# Editing a nanobody against an Acinetobacter NlpC/P60 protein

The target is an NlpC/P60 domain-containing protein from Acinetobacter, possibly just one domain of it: MSEFNLQLLSLFEKHYDVQNYHCVHFVIDAAKYLFNKDYSKNFIGLTASLNDAIQTSRKTVIRNKHIKEPKNGCIVLMTSLTGSNHVGLFYGRKVLHLSETGTQYLSINCLKQFYTRFRYYEPLAHL

The starting binder is a 119-residue nanobody: QVQLVESGGGLVQPGGSLRLSCAASGFTDDIVAMYWVRQAPGKGPEWLSHMVVFTGITKYTDSVKGRFTISRDNAKNTLYLQMNSLKPDDTAVYYCVALDLYGRPTEYWGQGTQVTVSS

The predicted pose of the binder on its target:
Amino acid sequence: MSEFNLQLLSLFEKHYDVQNYHCVHFVIDAAKYLFNKDYSKNFIGLTASLNDAIQTSRKTVIRNKHIKEPKNGCIVLMTSLTGSNHVGLFYGRKVLHLSETGTQYLSINCLKQFYTRFRYYEPLAHL
Amino acid sequence: QVQLVESGGGLVQPGGSLRLSCAASGFTDDIVAMYWVRQAPGKGPEWLSHMVVFTGITKYTDSVKGRFTISRDNAKNTLYLQMNSLKPDDTAVYYCVALDLYGRPTEYWGQGTQVTVSS
Repeated sequence: MSEFNLQLLSLFEKHYDVQNYHCVHFVIDAAKYLFNKDYSKNFIGLTASLNDAIQTSRKTVIRNKHIKEPKNGCIVLMTSLTGSNHVGLFYGRKVLHLSETGTQYLSINCLKQFYTRFRYYEPLAHL
Repeated sequence: QVQLVESGGGLVQPGGSLRLSCAASGFTDDIVAMYWVRQAPGKGPEWLSHMVVFTGITKYTDSVKGRFTISRDNAKNTLYLQMNSLKPDDTAVYYCVALDLYGRPTEYWGQGTQVTVSS
């Protein structure tokens, strides 16, 4: 249906809204459209606040395998210079994520200008 | 810069088949999806099918599911739309579109190819 195709286009034009649509919502939607995967349960404990969502990421450890190198479809947890946590989706050779300035698709090397710590999680399929 | 050129359109009888091609040049690693859109006279654009470039995952709108098949030849950098069991309602200009995520999300459109289904 044309609305489905418009939803794919609109996914990459989403605006960051800490209460209604932030980086976690974007990763869930992107994984659905790019990988046919439902990552919603891999972020159990999510709240309206981005800080609360990141701080509950320890509850997601039992639902995700920590990996040393990024792989397509993995969740990328990125920590900024100020200590704020953000998540992205590794697709191709770059990280797809939603920031306050919009959708970004940047390499890990490029992202190291803005983030000091990177962790990679392979979502467990049984969640 | 990405350039897209469609071909393979034409006049065909109801029940017939056509294969559309979309030759891409300037394709980059930042192209995440390619898709087919058609526009019939007096109607707005209709998204038919897309393919996620890296994973190969395909999706179809209900009106063409089972009749149309999207495919891609990576070696030739060419997207295809195999159209079977064509109906007069399939008469439209067909566009190939590529979604580029470098910087801001951007769509590159081809010039289109006319498909006419009539007796």

The site on the target combines helix residues, including F4, L8, L9, F12, L34 and F35, with the strand tyrosines Y91 and Y105. Alongside these largely hydrophobic groups lie polar N5, N36 and N72 and positively charged R93 and K94.

All structures and binding outcomes here are computer predictions, not measurements. Each variant is compared with the reference, the best design so far. Numbering runs sequentially along each chain, and residues are the nanobody's unless assigned to the target.

## 1. T55M

T55M, in CDR2, is predicted to destabilize the complex. T55 hydrogen-bonds to the backbone of target L34 and rests against target F35. Methionine is longer and has no hydroxyl, so crowding or a lost bond could be responsible, though the variant cannot be placed reliably on the target.

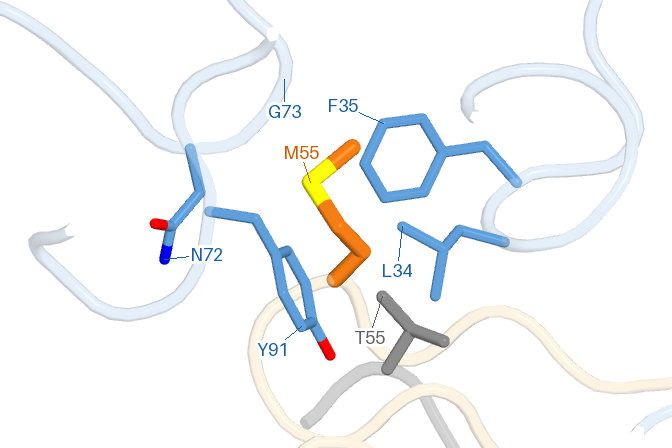
T55M, with the old side chain in gray, the new one in orange and target residues, including L34 and F35, in blue. These views use one predicted model apiece and draw its polar contacts as dashes; some don't hold up in repeat predictions, and the text doesn't count them.

## 2. V52T

With V52T in CDR2, the modelled interaction gets weaker. V52 lies against target L34 and Y91. Threonine keeps the shape but trades a methyl for a hydroxyl, probably a poor match for these greasy neighbours. No dependable structure emerges to check this.

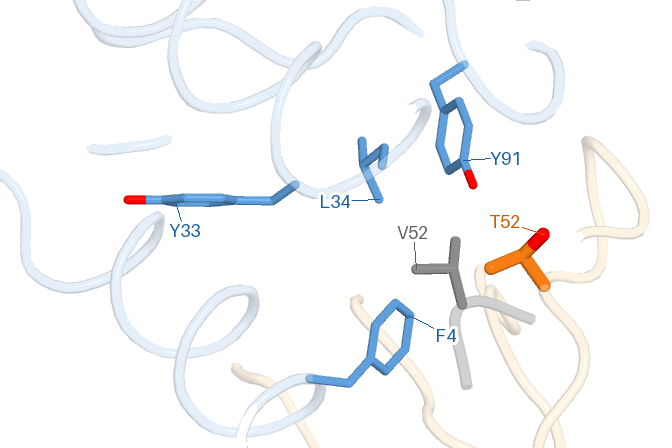
V52T beside target L34 and Y91.

## 3. V52I and T55I

Together, V52I and T55I are expected to hurt. They add bulk beside target L34, F35 and Y91 and remove the hydroxyl that bonds to the target backbone. The resulting binding mode is uncertain, and neither edit can be blamed alone.

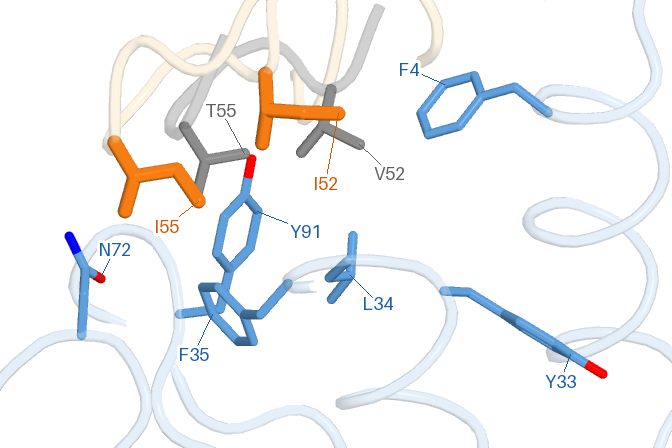
V52I and T55I with target L34, F35 and Y91.

## 4. E107L

E107L, in CDR3, is predicted to stabilize the complex. The charged glutamate sits against target L9, where a hydrocarbon is plausibly more at home. Yet the new leucine only grazes that residue, and H50 loses contact with target F4, so the contacts do not readily explain the gain. This variant becomes the reference.

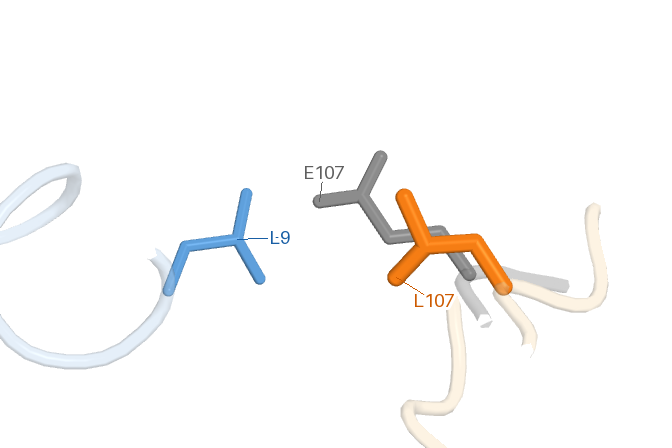
E107L next to target L9.

## 5. D29N and Y35G

The CDR1 pair D29N and Y35G is expected to hurt badly. In the reference, D29 forms a salt bridge with target R93, and Y35 leans on target L9. Asparagine removes the charge, while glycine removes the ring and loosens the backbone. Either could matter, and the variant has no trustworthy placement.

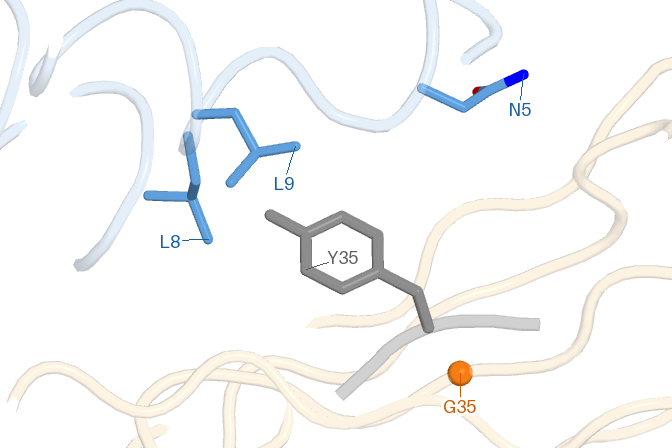
Y35G near target N5, L8 and L9.

## 6. H50V

After H50V in CDR2, the modelled interaction gets stronger. Histidine hydrogen-bonds to target N5 and contacts target L8, whereas valine merely brushes that asparagine. Elsewhere, F54 gains a backbone hydrogen bond to target N72, so a compact residue may let the loop settle better. The edit carries forward.

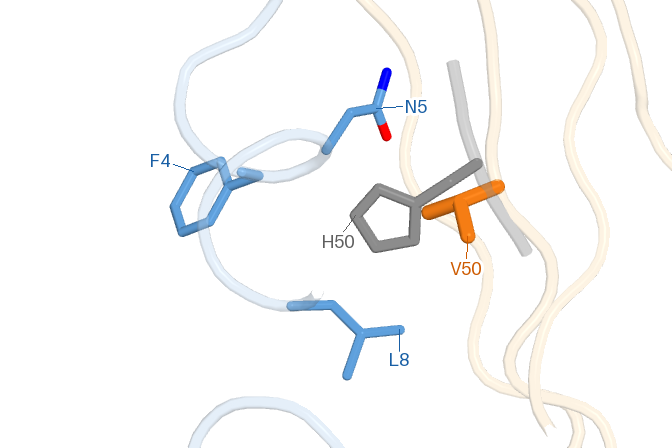
H50V among target F4, N5 and L8.

## 7. V32I and L101M

Combining V32I in CDR1 with L101M in CDR3 is expected to help. I32 keeps valine's backbone hydrogen bond to target Y91 and its contacts with target Y91 and Y105, and also reaches target F12. M101 meets target F12 and Y105, as leucine does, while L99 loses touch with target L9. Fuller packing against the aromatic rings may explain the result, but the credit cannot be divided. Both edits join the reference.

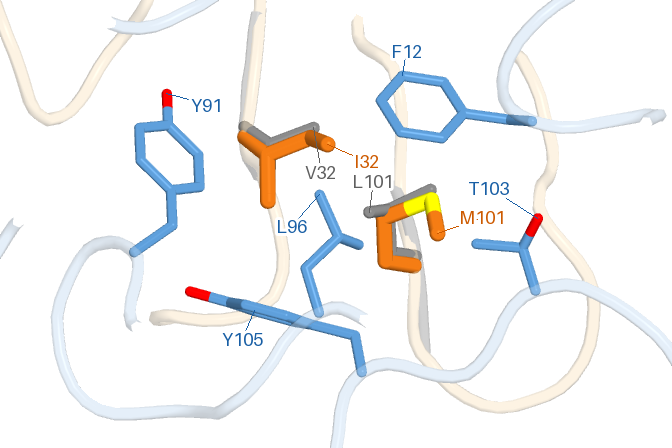
V32I and L101M with target F12, Y91 and Y105.

## 8. I57R

I57R, in CDR2, weakens the modelled interaction. Isoleucine lies against target F35 and N36. Arginine hydrogen-bonds to target N36 and the backbone of target K32 and Y33, but gives up the phenylalanine contact, and K59 loses its own bond to target N36. The new bonds apparently fail to repay those losses and the cost of stripping water from a charge.

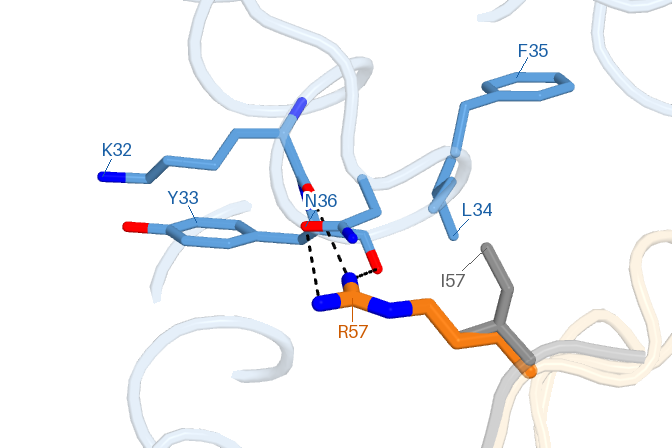
I57R alongside target K32, Y33, F35 and N36.

## 9. V50T

V50T leaves predicted stability about the same. Valine, which in the current reference contacts target F4, gives way to a similarly shaped residue that hydrogen-bonds to target N5. L99 also regains target L9. The exchange seems to be even, and V50 stays.

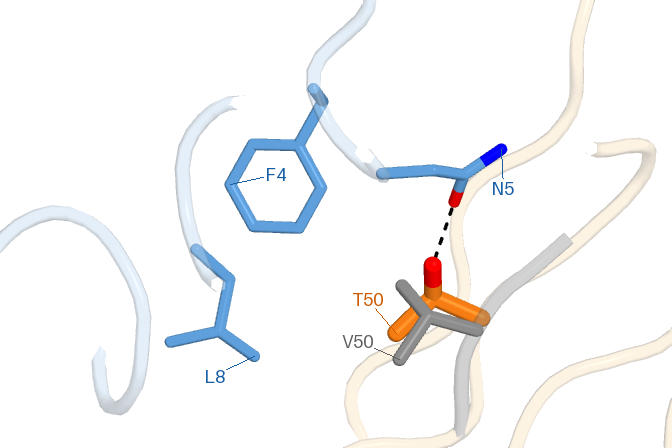
V50T beside target F4, N5 and L8.

## 10. I32Y

I32Y is predicted to destabilize the complex severely. Isoleucine fits among target F12, Y91 and Y105 while its backbone bonds to target Y91. A tyrosine ring is probably too large for that space, although there is no reliable structure to show a clash.

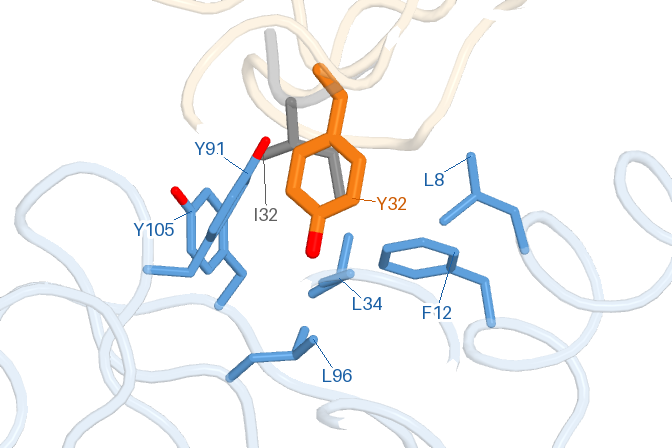
I32Y among target F12, Y91 and Y105.

## 11. D29E

D29E is expected to make little difference. In this reference, D29 only skims target R93 and Y105, whereas the longer glutamate forms salt bridges with target R93 and K94. Water competes for such charges, which may be why they bring no clear benefit. The reference keeps D29.

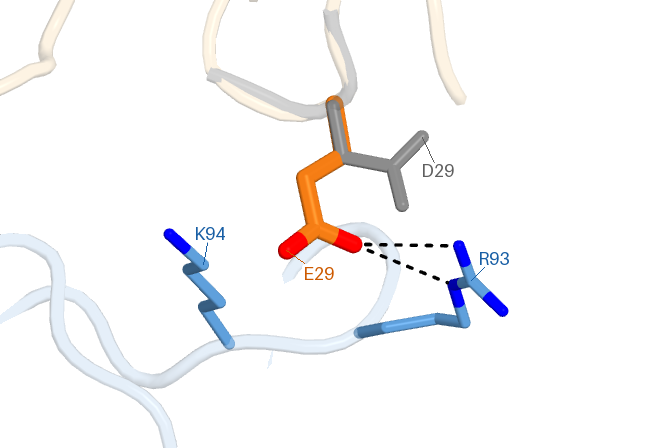
D29E with target R93 and K94.

## 12. I32V and V50H

When I32V and V50H restore two starting residues, the modelled interaction gets weaker. Position 32 loses target F12 and Y105, and position 50 trades target F4 for target L8 and a hydrogen bond to target N5. D29 regains its salt bridge and L99 its contact with target L9, evidently without compensating. This supports keeping I32 and V50 as a pair.

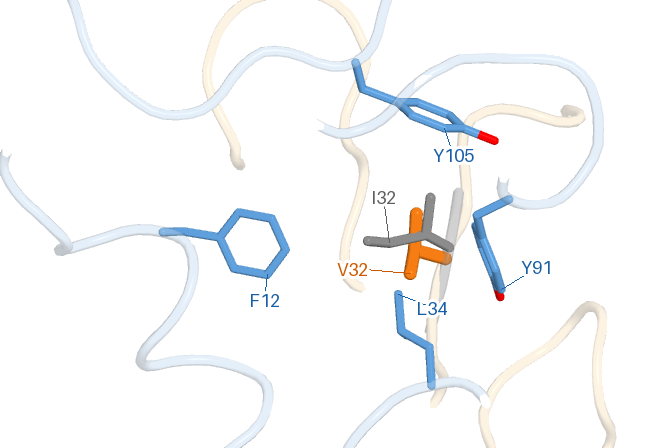
I32V near target F12, Y91 and Y105.

## 13. M101F

M101F, in CDR3, is expected to hurt. Phenylalanine retains the contacts with target F12 and Y105 and adds target T103 and Q104, but K59 loses its hydrogen bond to target N36. Perhaps the rigid ring shifts the nanobody in a way that leucine and methionine do not.

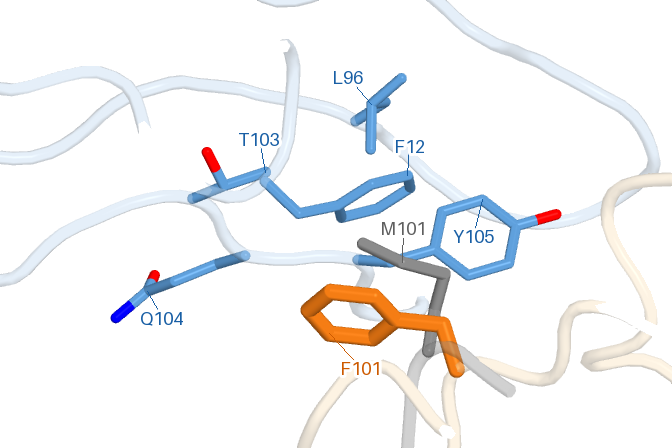
M101F with target F12, T103, Q104 and Y105.

## 14. Y35F

With Y35F in the nanobody's CDR1, the modelled interaction holds steady. Either ring rests on target L8 and L9, suggesting that the hydroxyl contributes little. A new contact between T61 and target S2 brings no evident advantage, and Y35 remains.

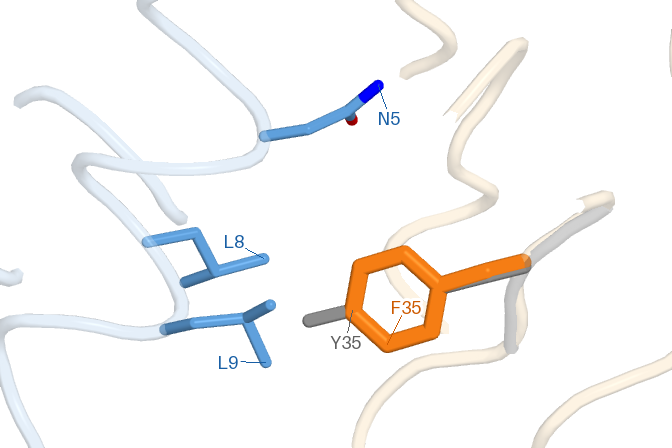
Y35F beside target N5, L8 and L9.

## 15. V50N

V50N is predicted to destabilize the complex. Valine's packing on target F4 gives way to glancing contact with target F4 and L8. V53 and F54 lose backbone hydrogen bonds to target Y91 and N72, respectively, although D29 gains a salt bridge with target R93. Since threonine is tolerated here, the loss of a compact, beta-branched shape is a likelier cause than polarity alone.

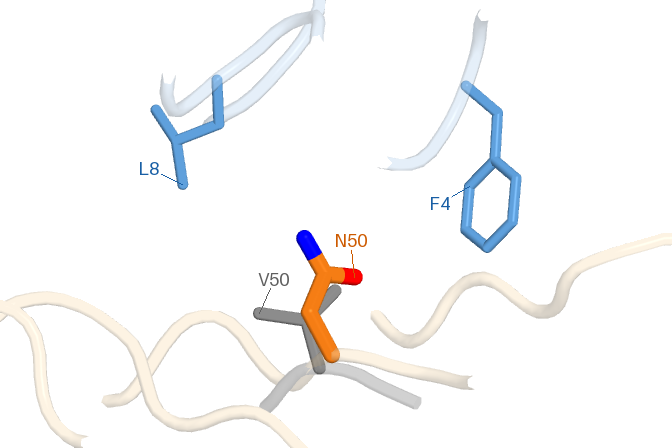
V50N next to target F4 and L8.

## 16. V53I and T55S

The CDR2 edits V53I and T55S are expected neither to help nor to hurt. Position 53 bonds to target Y91 through its backbone, which isoleucine preserves. Serine, like threonine, hydrogen-bonds to the backbone of target L34 and touches target F35. That fits a preference for a small hydroxyl-bearing residue at 55. Neither edit is carried forward.

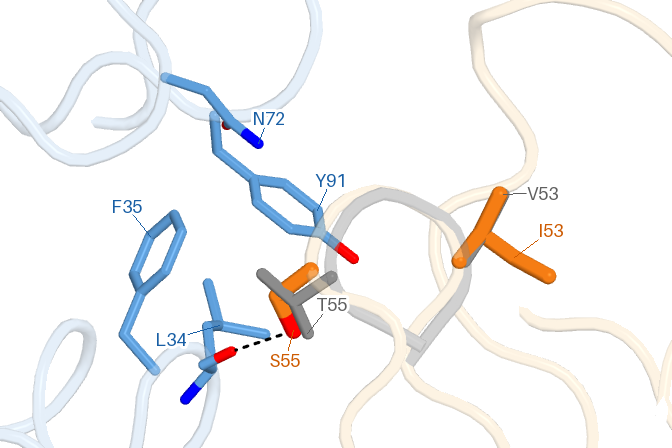
V53I and T55S with target L34, F35 and Y91.

## The final design

The best design comes from variant 7 and carries V32I, H50V, L101M and E107L. Its modelled interaction is far stronger than the starting design's, and its interface is predicted with confidence.

Its sequence is: QVQLVESGGGLVQPGGSLRLSCAASGFTDDIIAMYWVRQAPGKGPEWLSVMVVFTGITKYTDSVKGRFTISRDNAKNTLYLQMNSLKPDDTAVYYCVALDMYGRPTLYWGQGTQVTVSS

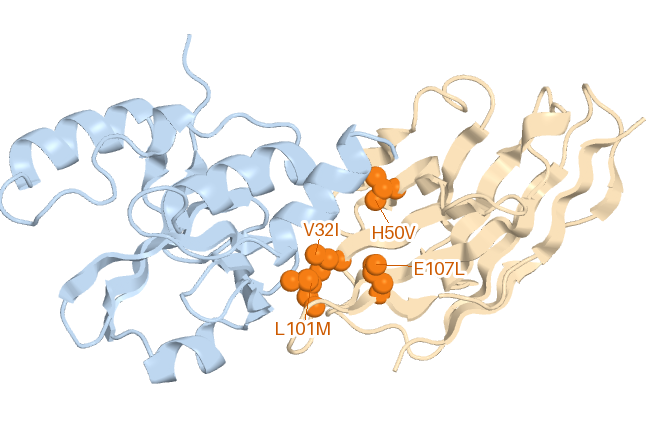
The final complex, with the target in pale blue, the nanobody in pale orange and the side chains changed from the start as orange spheres.

## What this target wants

The predictions favor hydrophobic side chains of carefully matched size. I32, L99, M101 and P105 gather around target F12, with I32 and M101 also covering target Y105. Medium-sized, nonaromatic residues suit 32 and 101, where the rings tried fare worse. Target L9 is covered by framework W47, by a ring at 35, either tyrosine or phenylalanine, and by position 107, where leucine is preferred to glutamate.

In CDR2, they favor valine or threonine at 50, valine at 52, a small hydroxyl-bearing residue at 55 and isoleucine over arginine at 57. Backbone hydrogen bonds link positions 32, 53 and 54 to target Y91. D30 pairs with target K94 and K59 bonds to target N36, though no edit tests either directly.

The predictions argue against bulk at 55, polarity at 52, and stripping the ring at 35 together with the charge at 29. They also caution against chasing contacts for their own sake: extra salt bridges at 29 leave predicted binding about the same, and extra hydrogen bonds at 57 come with a weaker modelled interaction.